The target is a DUF5615 domain-containing protein.

Target sequence: MHLLIDAQLPPALCGWFAERGLIATHVSTELGGQTPDAIIAAHVERHGMILVTKDDDFLLRHPPVKSRLLWFRCGNISNRGLRIWLDVRWPMIAERLDQGDRVIEAR

Starting nanobody, numbered sequentially: QLQLVESGGGLVQAGGSMRLSCAASRNIAFYEMGWHRQAPGKQRELVAKIDFKGAEYADSVKGRFTISRDNTKNTVYLQMNSLKVEDTAVYYCAATFIATGREYWGQGTQVTVSS

Predicted structure:
Amino acid sequence: MHLLIDAQLPPALCGWFAERGLIATHVSTELGGQTPDAIIAAHVERHGMILVTKDDDFLLRHPPVKSRLLWFRCGNISNRGLRIWLDVRWPMIAERLDQGDRVIEAR
Amino acid sequence: QLQLVESGGGLVQAGGSMRLSCAASRNIAFYEMGWHRQAPGKQRELVAKIDFKGAEYADSVKGRFTISRDNTKNTVYLQMNSLKVEDTAVYYCAATFIATGREYWGQGTQVTVSS
């Protein structure tokens, strides 16, 4: 299970996921920070990855077939605020990841 | 619902070896997996556990028992070498969901070590 963290989210989330036993990389290091969404989508499909994004439009334009999507509905939020927001929601996110859900919407 | 089924138990002579298997009904990546045992008249005790950080063992089995996992088969193993009569017990497979601490247990498999 390999998570790819979208450019709009902080690279520090790689560490947050690693503390929870998950392998995560950031788009900026794996593909480049200016990589178009179509290329990101093709990459996660080819490798069976889980894309982590805040982007409302990504699901609509690139519905996952062989990949999975973890969608953060957190709005405008500081990096500290994001960590708190995620800590509260981690049990639900982990449950959905464990169940193999293709699209996980965290609100 | 995670279901766990143990197998591989039976009768073995002291000094012998035996391997227990625990088949999980689905992916075990988010679980700390473990083996526990309960001898007659005794409380259930941890034997070994394993997660992404590694394995831990009870002092009474260190050097003789090895826990391992095969995530492609959703299976956990307990290799038991240099078995002693005091290893006689029902052995239970357990899974603890890392995010919540929720526990799942198998029905157990009997291990009997004869002298």

All structures and binding outcomes here are computed, and none has been checked by experiment.

## Mutant 1

Y31H changes the binder's CDR1 loop and A99M its CDR3. The starting parent sequence has no reliable pose, so its contacts are unknown. Claim: this mutant is the better predicted binder. Agree or disagree?

Prediction: Disagree; it binds worse. Its pose is also uncertain, leaving no contacts to explain why. Both replacements are dropped.

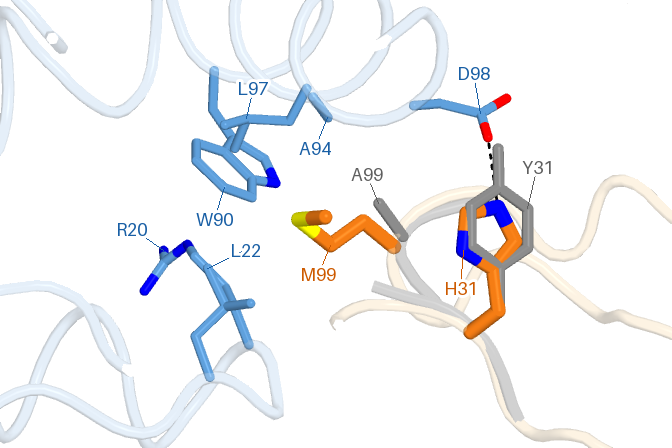
Y31H and A99M overlaid near target R20, L22, W90, A94, L97 and D98, with old side chains gray, new ones orange and target residues blue. In every panel, a dashed line is a polar contact in that particular model; a bond that most other predictions lack is treated as absent in the text.

## Mutant 2

A29V enlarges a CDR1 alanine whose contacts are unknown. Would this mutant be preferred over the parent sequence for engaging the target?

Prediction: Yes, it binds better and becomes the parent sequence. A defined pose appears, with V29 grazing target G21 and L22. Such light contact suggests valine may help by shaping the loop.

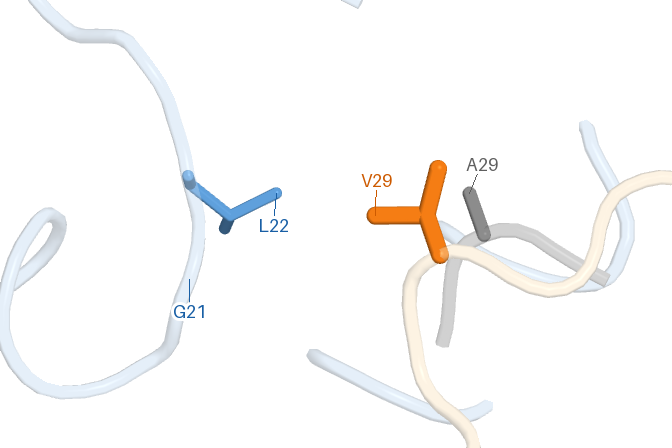
A29V beside target G21 and L22.

## Mutant 3

F97L replaces a CDR3 ring resting against target A94, E95 and D98. Tell me if it compromises modelled binding.

Prediction: Yes, severely. The binder can no longer be placed reliably, perhaps because leucine covers this helix less fully than a flat ring does.

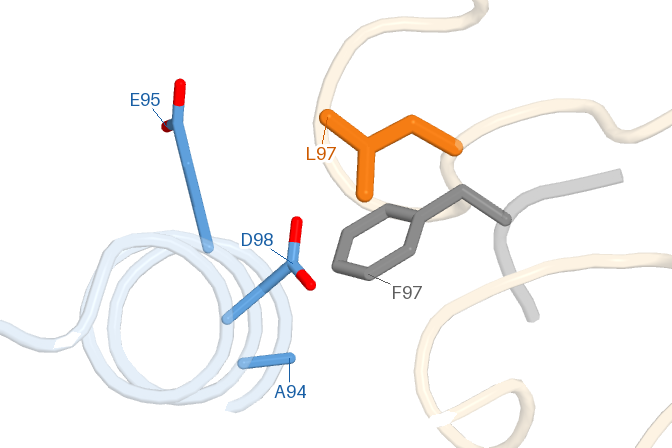
F97L beside target A94, E95 and D98.

## Mutant 4

F30A removes a CDR1 ring touching target M1, L22, W90, A94, L97 and D98. K53R alters a CDR2 residue without a consistent partner. Could they cost the binder some predicted grip?

Prediction: Yes, the grip loosens greatly. No clear pose remains. Lost hydrophobic contact at position 30 is the likelier cause, though neither replacement is tested alone.

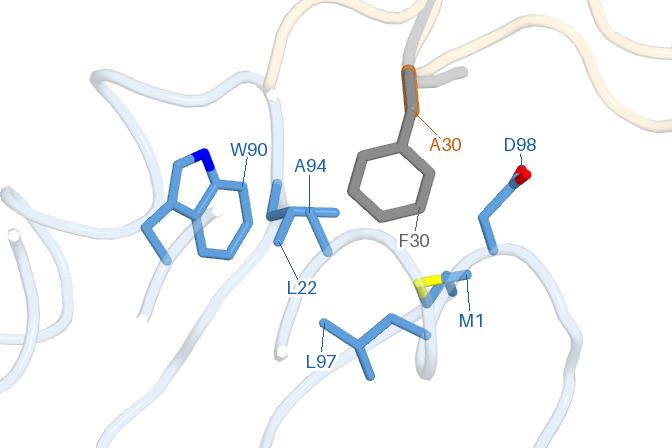
F30A overlaid near target M1, L22, W90, A94, L97 and D98.

## Mutant 5

R26V removes CDR1's salt bridge to target D98, and F52T replaces a CDR2 ring lying against target E19, R20 and G21. Does the pair bring a computed gain in affinity?

Prediction: No, it reduces affinity. The pose becomes uncertain, and losing either the charge or the ring could be responsible.

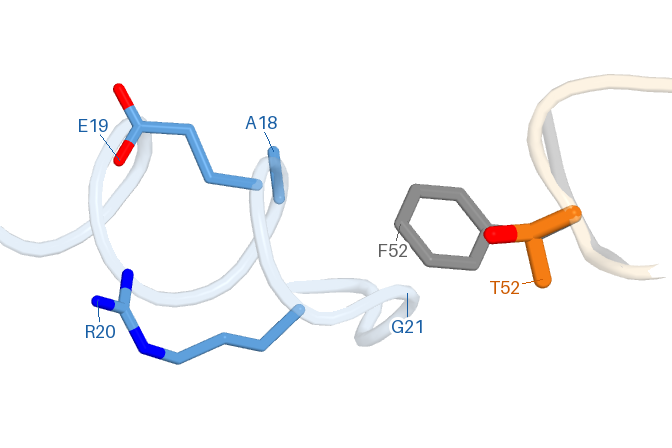
F52T overlaid near target A18, E19, R20 and G21.

## Mutant 6

F52Y adds a hydroxyl to the ring touching target E19, R20 and G21. Tell me whether it affects modelled binding.

Prediction: It seems to: binding weakens. No dependable pose emerges. The polar hydroxyl may be hard to accommodate against this surface.

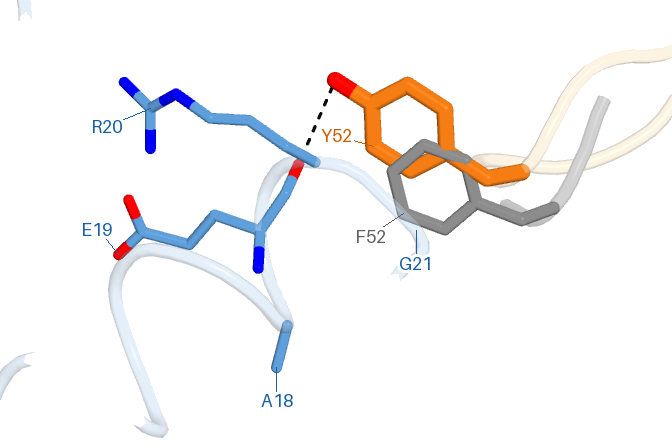
F52Y beside target A18, E19, R20 and G21.

## Mutant 7

Y31W replaces a tyrosine that leans on and hydrogen-bonds to target D98, while F52Y again changes the ring against target E19 to G21. Claim: this mutant is a better predicted binder than the parent sequence. Agree or disagree?

Prediction: Disagree; it binds worse. Its placement is unclear. Tryptophan lacks tyrosine's hydroxyl, but F52Y already hurts alone, so Y31W's share is unknown.

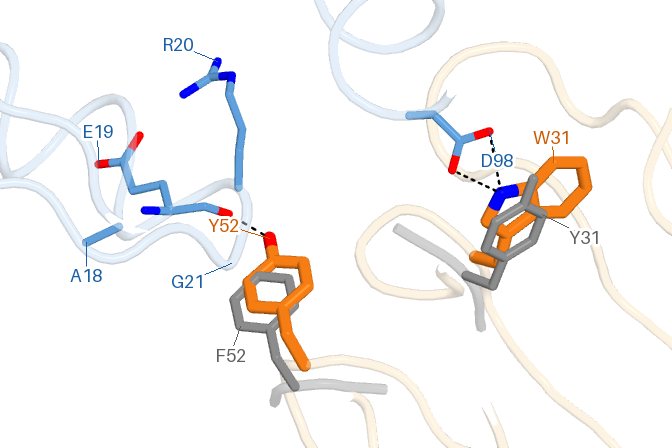
Y31W and F52Y with target A18 to G21 and D98.

## Mutant 8

R26D reverses the charge of the arginine paired with target D98. Would this mutant be preferred over the parent sequence?

Prediction: No, the parent sequence binds far better. The mutant has no settled pose, plausibly because repulsion between two carboxylates replaces a salt bridge.

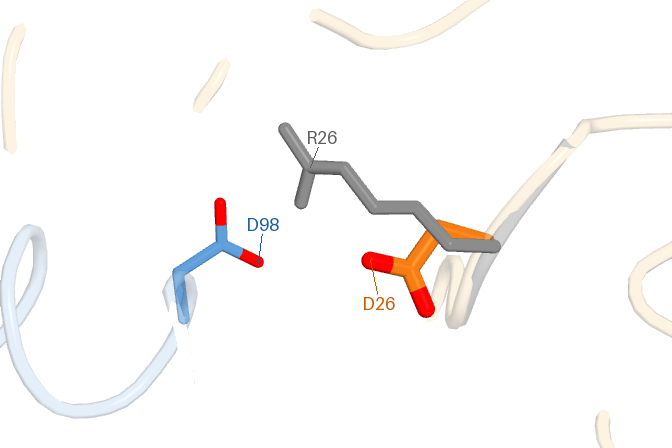
R26D overlaid near target D98.

## Mutant 9

F52W enlarges the ring that meets target E19, R20 and G21. Tell me if it compromises predicted binding.

Prediction: Yes, binding is compromised, and the pose is unreliable. With threonine and tyrosine also in weaker mutants, this position seems to suit phenylalanine's size and nonpolar character.

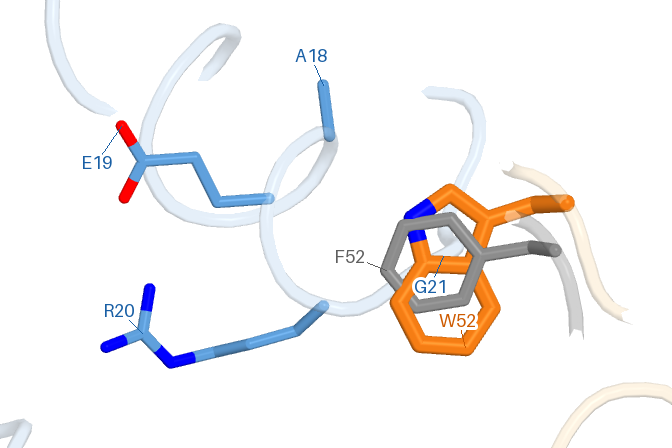
F52W beside target A18, E19, R20 and G21.

## Mutant 10

F30L replaces the ring touching target M1, L22, W90, A94, L97 and D98. A99V enlarges an alanine that just brushes target W90, P91 and A94. Could they cost the binder some modelled grip?

Prediction: No, the grip tightens greatly, and this becomes the parent sequence. L30 contacts target L22, W90 and A94, V99 meets target P91, and R26 gains a hydrogen bond to target D98's backbone. Redistributing hydrophobic bulk may seat the loops better, though neither replacement can be credited alone.

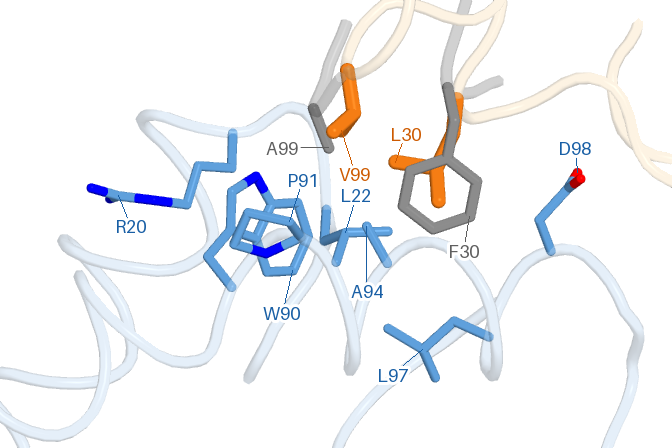
F30L and A99V with target R20, L22, W90, P91, A94, L97 and D98.

## Mutant 11

F97R replaces the ring on target A94, E95 and D98, and V99F the valine on target P91. Does the pair bring a predicted gain in affinity?

Prediction: No, it sharply reduces affinity. The pose is unresolved. Arginine may substitute poorly for the ring despite the nearby acids, or F99 may crowd the helix.

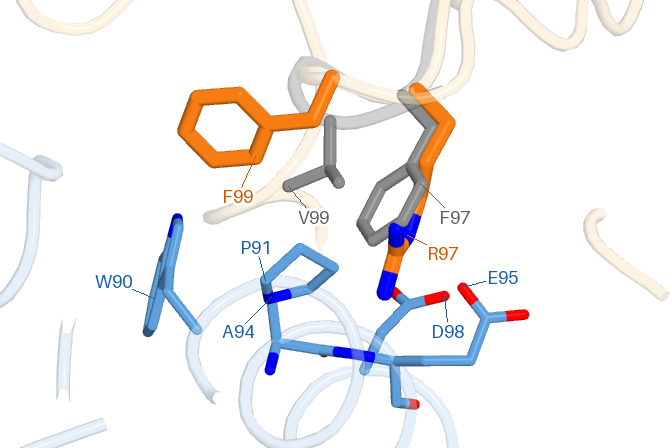
F97R and V99F overlaid near target W90, P91, A94, E95 and D98.

## Mutant 12

V99I adds one carbon to the side chain against target P91. Tell me whether it affects computed binding.

Prediction: It seems to: binding improves, making this the parent sequence. The binder shifts, and I99 nestles against target L22, W90 and A94, probably filling that hydrophobic patch better. Binder L30 leaves target L22 and W90, and V29 reaches target H2. Binder R26 trades its salt bridge for contact with target Q99 and G100.

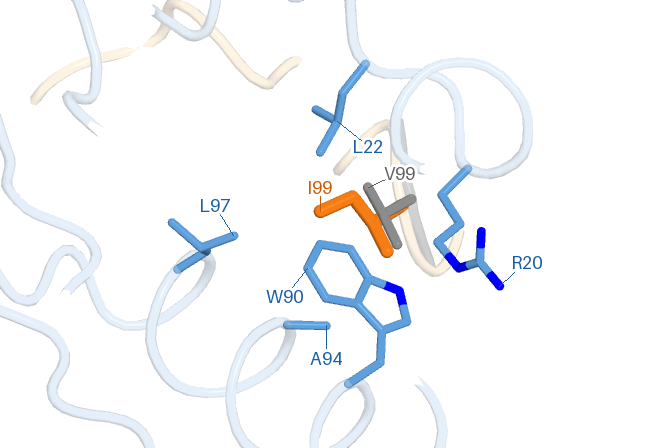
V99I overlaid near target R20, L22, W90, A94 and L97.

## Mutant 13

F97L replaces a binder ring that now lies on target A94, L97 and D98. Claim: this mutant is a better predicted binder than the parent sequence. Agree or disagree?

Prediction: Disagree; it binds far worse. The new leucine keeps only target D98. The binder moves, restoring R26's salt bridge but losing that residue's contacts with target Q99 and G100. Again, the ring's breadth seems important.

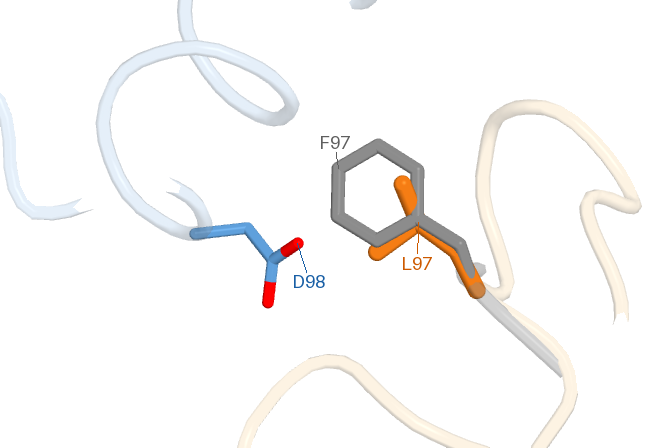
F97L overlaid near target D98.

## Mutant 14

R26H replaces an arginine that hydrogen-bonds to target D98's backbone and touches Q99 and G100. I99R replaces the isoleucine on target L22, W90 and A94. Would this mutant be preferred over the parent sequence?

Prediction: No, the parent sequence binds far better. No convincing pose remains. Burying a charge in the hydrophobic patch is probably costly, and histidine's shorter reach may contribute.

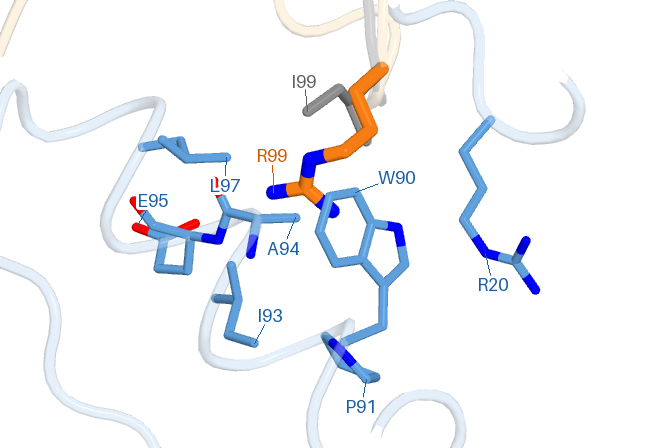
I99R overlaid near target R20, W90, P91, I93, A94, E95 and L97.

## Mutant 15

I98P replaces a CDR3 isoleucine touching target L22. Tell me if it compromises modelled binding.

Prediction: Yes, badly. The pose becomes doubtful. Proline restricts the backbone and may distort the loop holding binder F97 and I99.

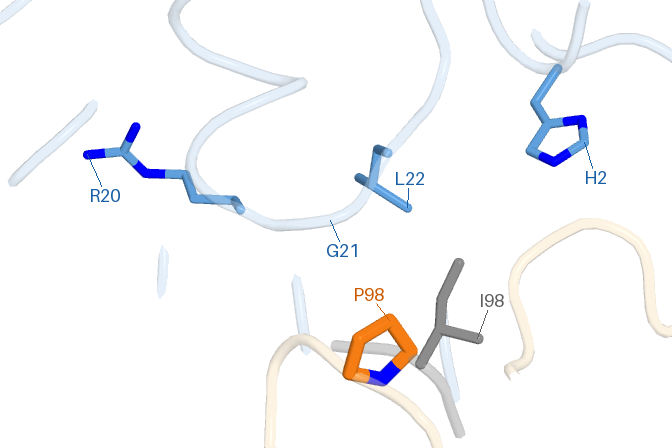
I98P beside target H2, R20, G21 and L22.

## Mutant 16

R26N shortens the residue reaching target D98's backbone, Q99 and G100. Y104R replaces a CDR3 tyrosine that rests on and hydrogen-bonds to target D98. Could they cost the binder some predicted grip?

Prediction: Yes, the grip loosens greatly. The binder shifts, and neither new residue holds a lasting contact. Weaker anchoring around target D98 is a likely cause, though the two effects cannot be separated.

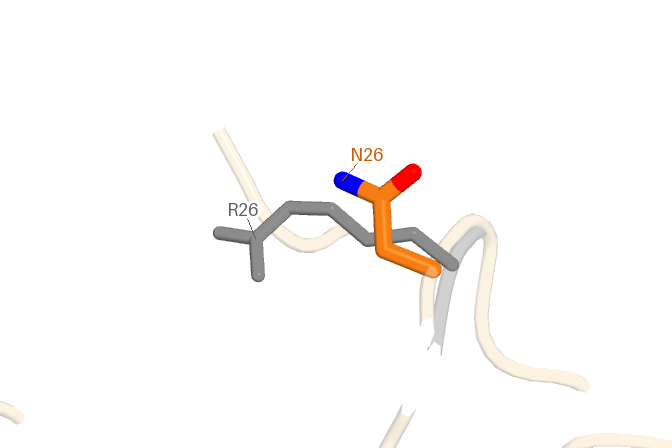
R26N in overlay, with no target residue near enough to draw.

## Mutant 17

L30Y replaces a leucine now set against target H2, I50 and L97. Is it a predicted gain-of-affinity replacement?

Prediction: No, it sharply reduces affinity, and the parent sequence stays. No reliable pose is found. Tyrosine may be too bulky or polar for this site.

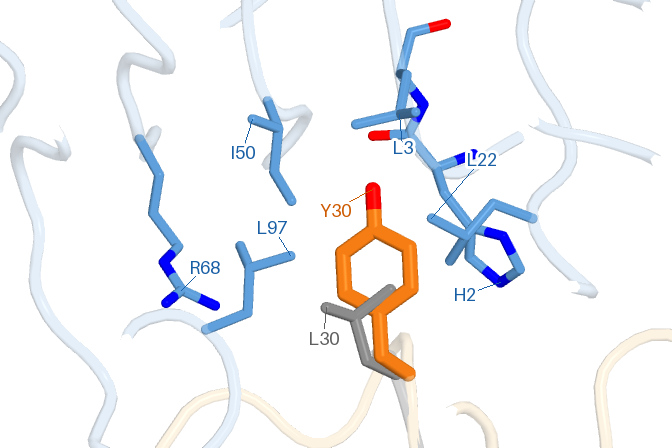
L30Y overlaid near target H2, L3, L22, I50, R68 and L97.

## What the target wants

Mutant 12, carrying A29V, F30L and A99I relative to the start, ranks best and is predicted to bind far better than the starting nanobody.

Final sequence: QLQLVESGGGLVQAGGSMRLSCAASRNIVLYEMGWHRQAPGKQRELVAKIDFKGAEYADSVKGRFTISRDNTKNTVYLQMNSLKVEDTAVYYCAATFIITGREYWGQGTQVTVSS

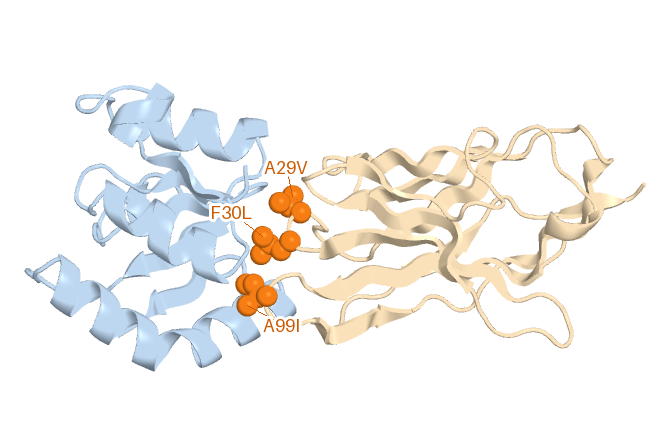
The final complex, with the target pale blue, the binder pale orange and side chains that differ from the start as orange spheres.

The predictions favor hydrophobic packing beside a polar cluster around target D98. Binder F97 supplies a ring against the helix, while I98 and I99 cover target L22, with I99 also reaching W90 and A94. In CDR1, the branched V29 and L30 meet target H2, and L30 extends to I50 and L97. Binder F52, which ends up against target H2 and I23, is preferred to every alternative tried in the earlier pose.

Target D98 takes hydrogen bonds from binder R26, Y31 and Y104, plus a salt bridge from R102, a position never varied. The predictions favor keeping these arginines and tyrosines. They disfavor aspartate at binder position 26, tyrosine at 30, tyrosine or tryptophan at 52, leucine at 97 and proline at 98. Alanine at 30 and arginine at 97 or 99 also look unfavorable, though only from paired replacements.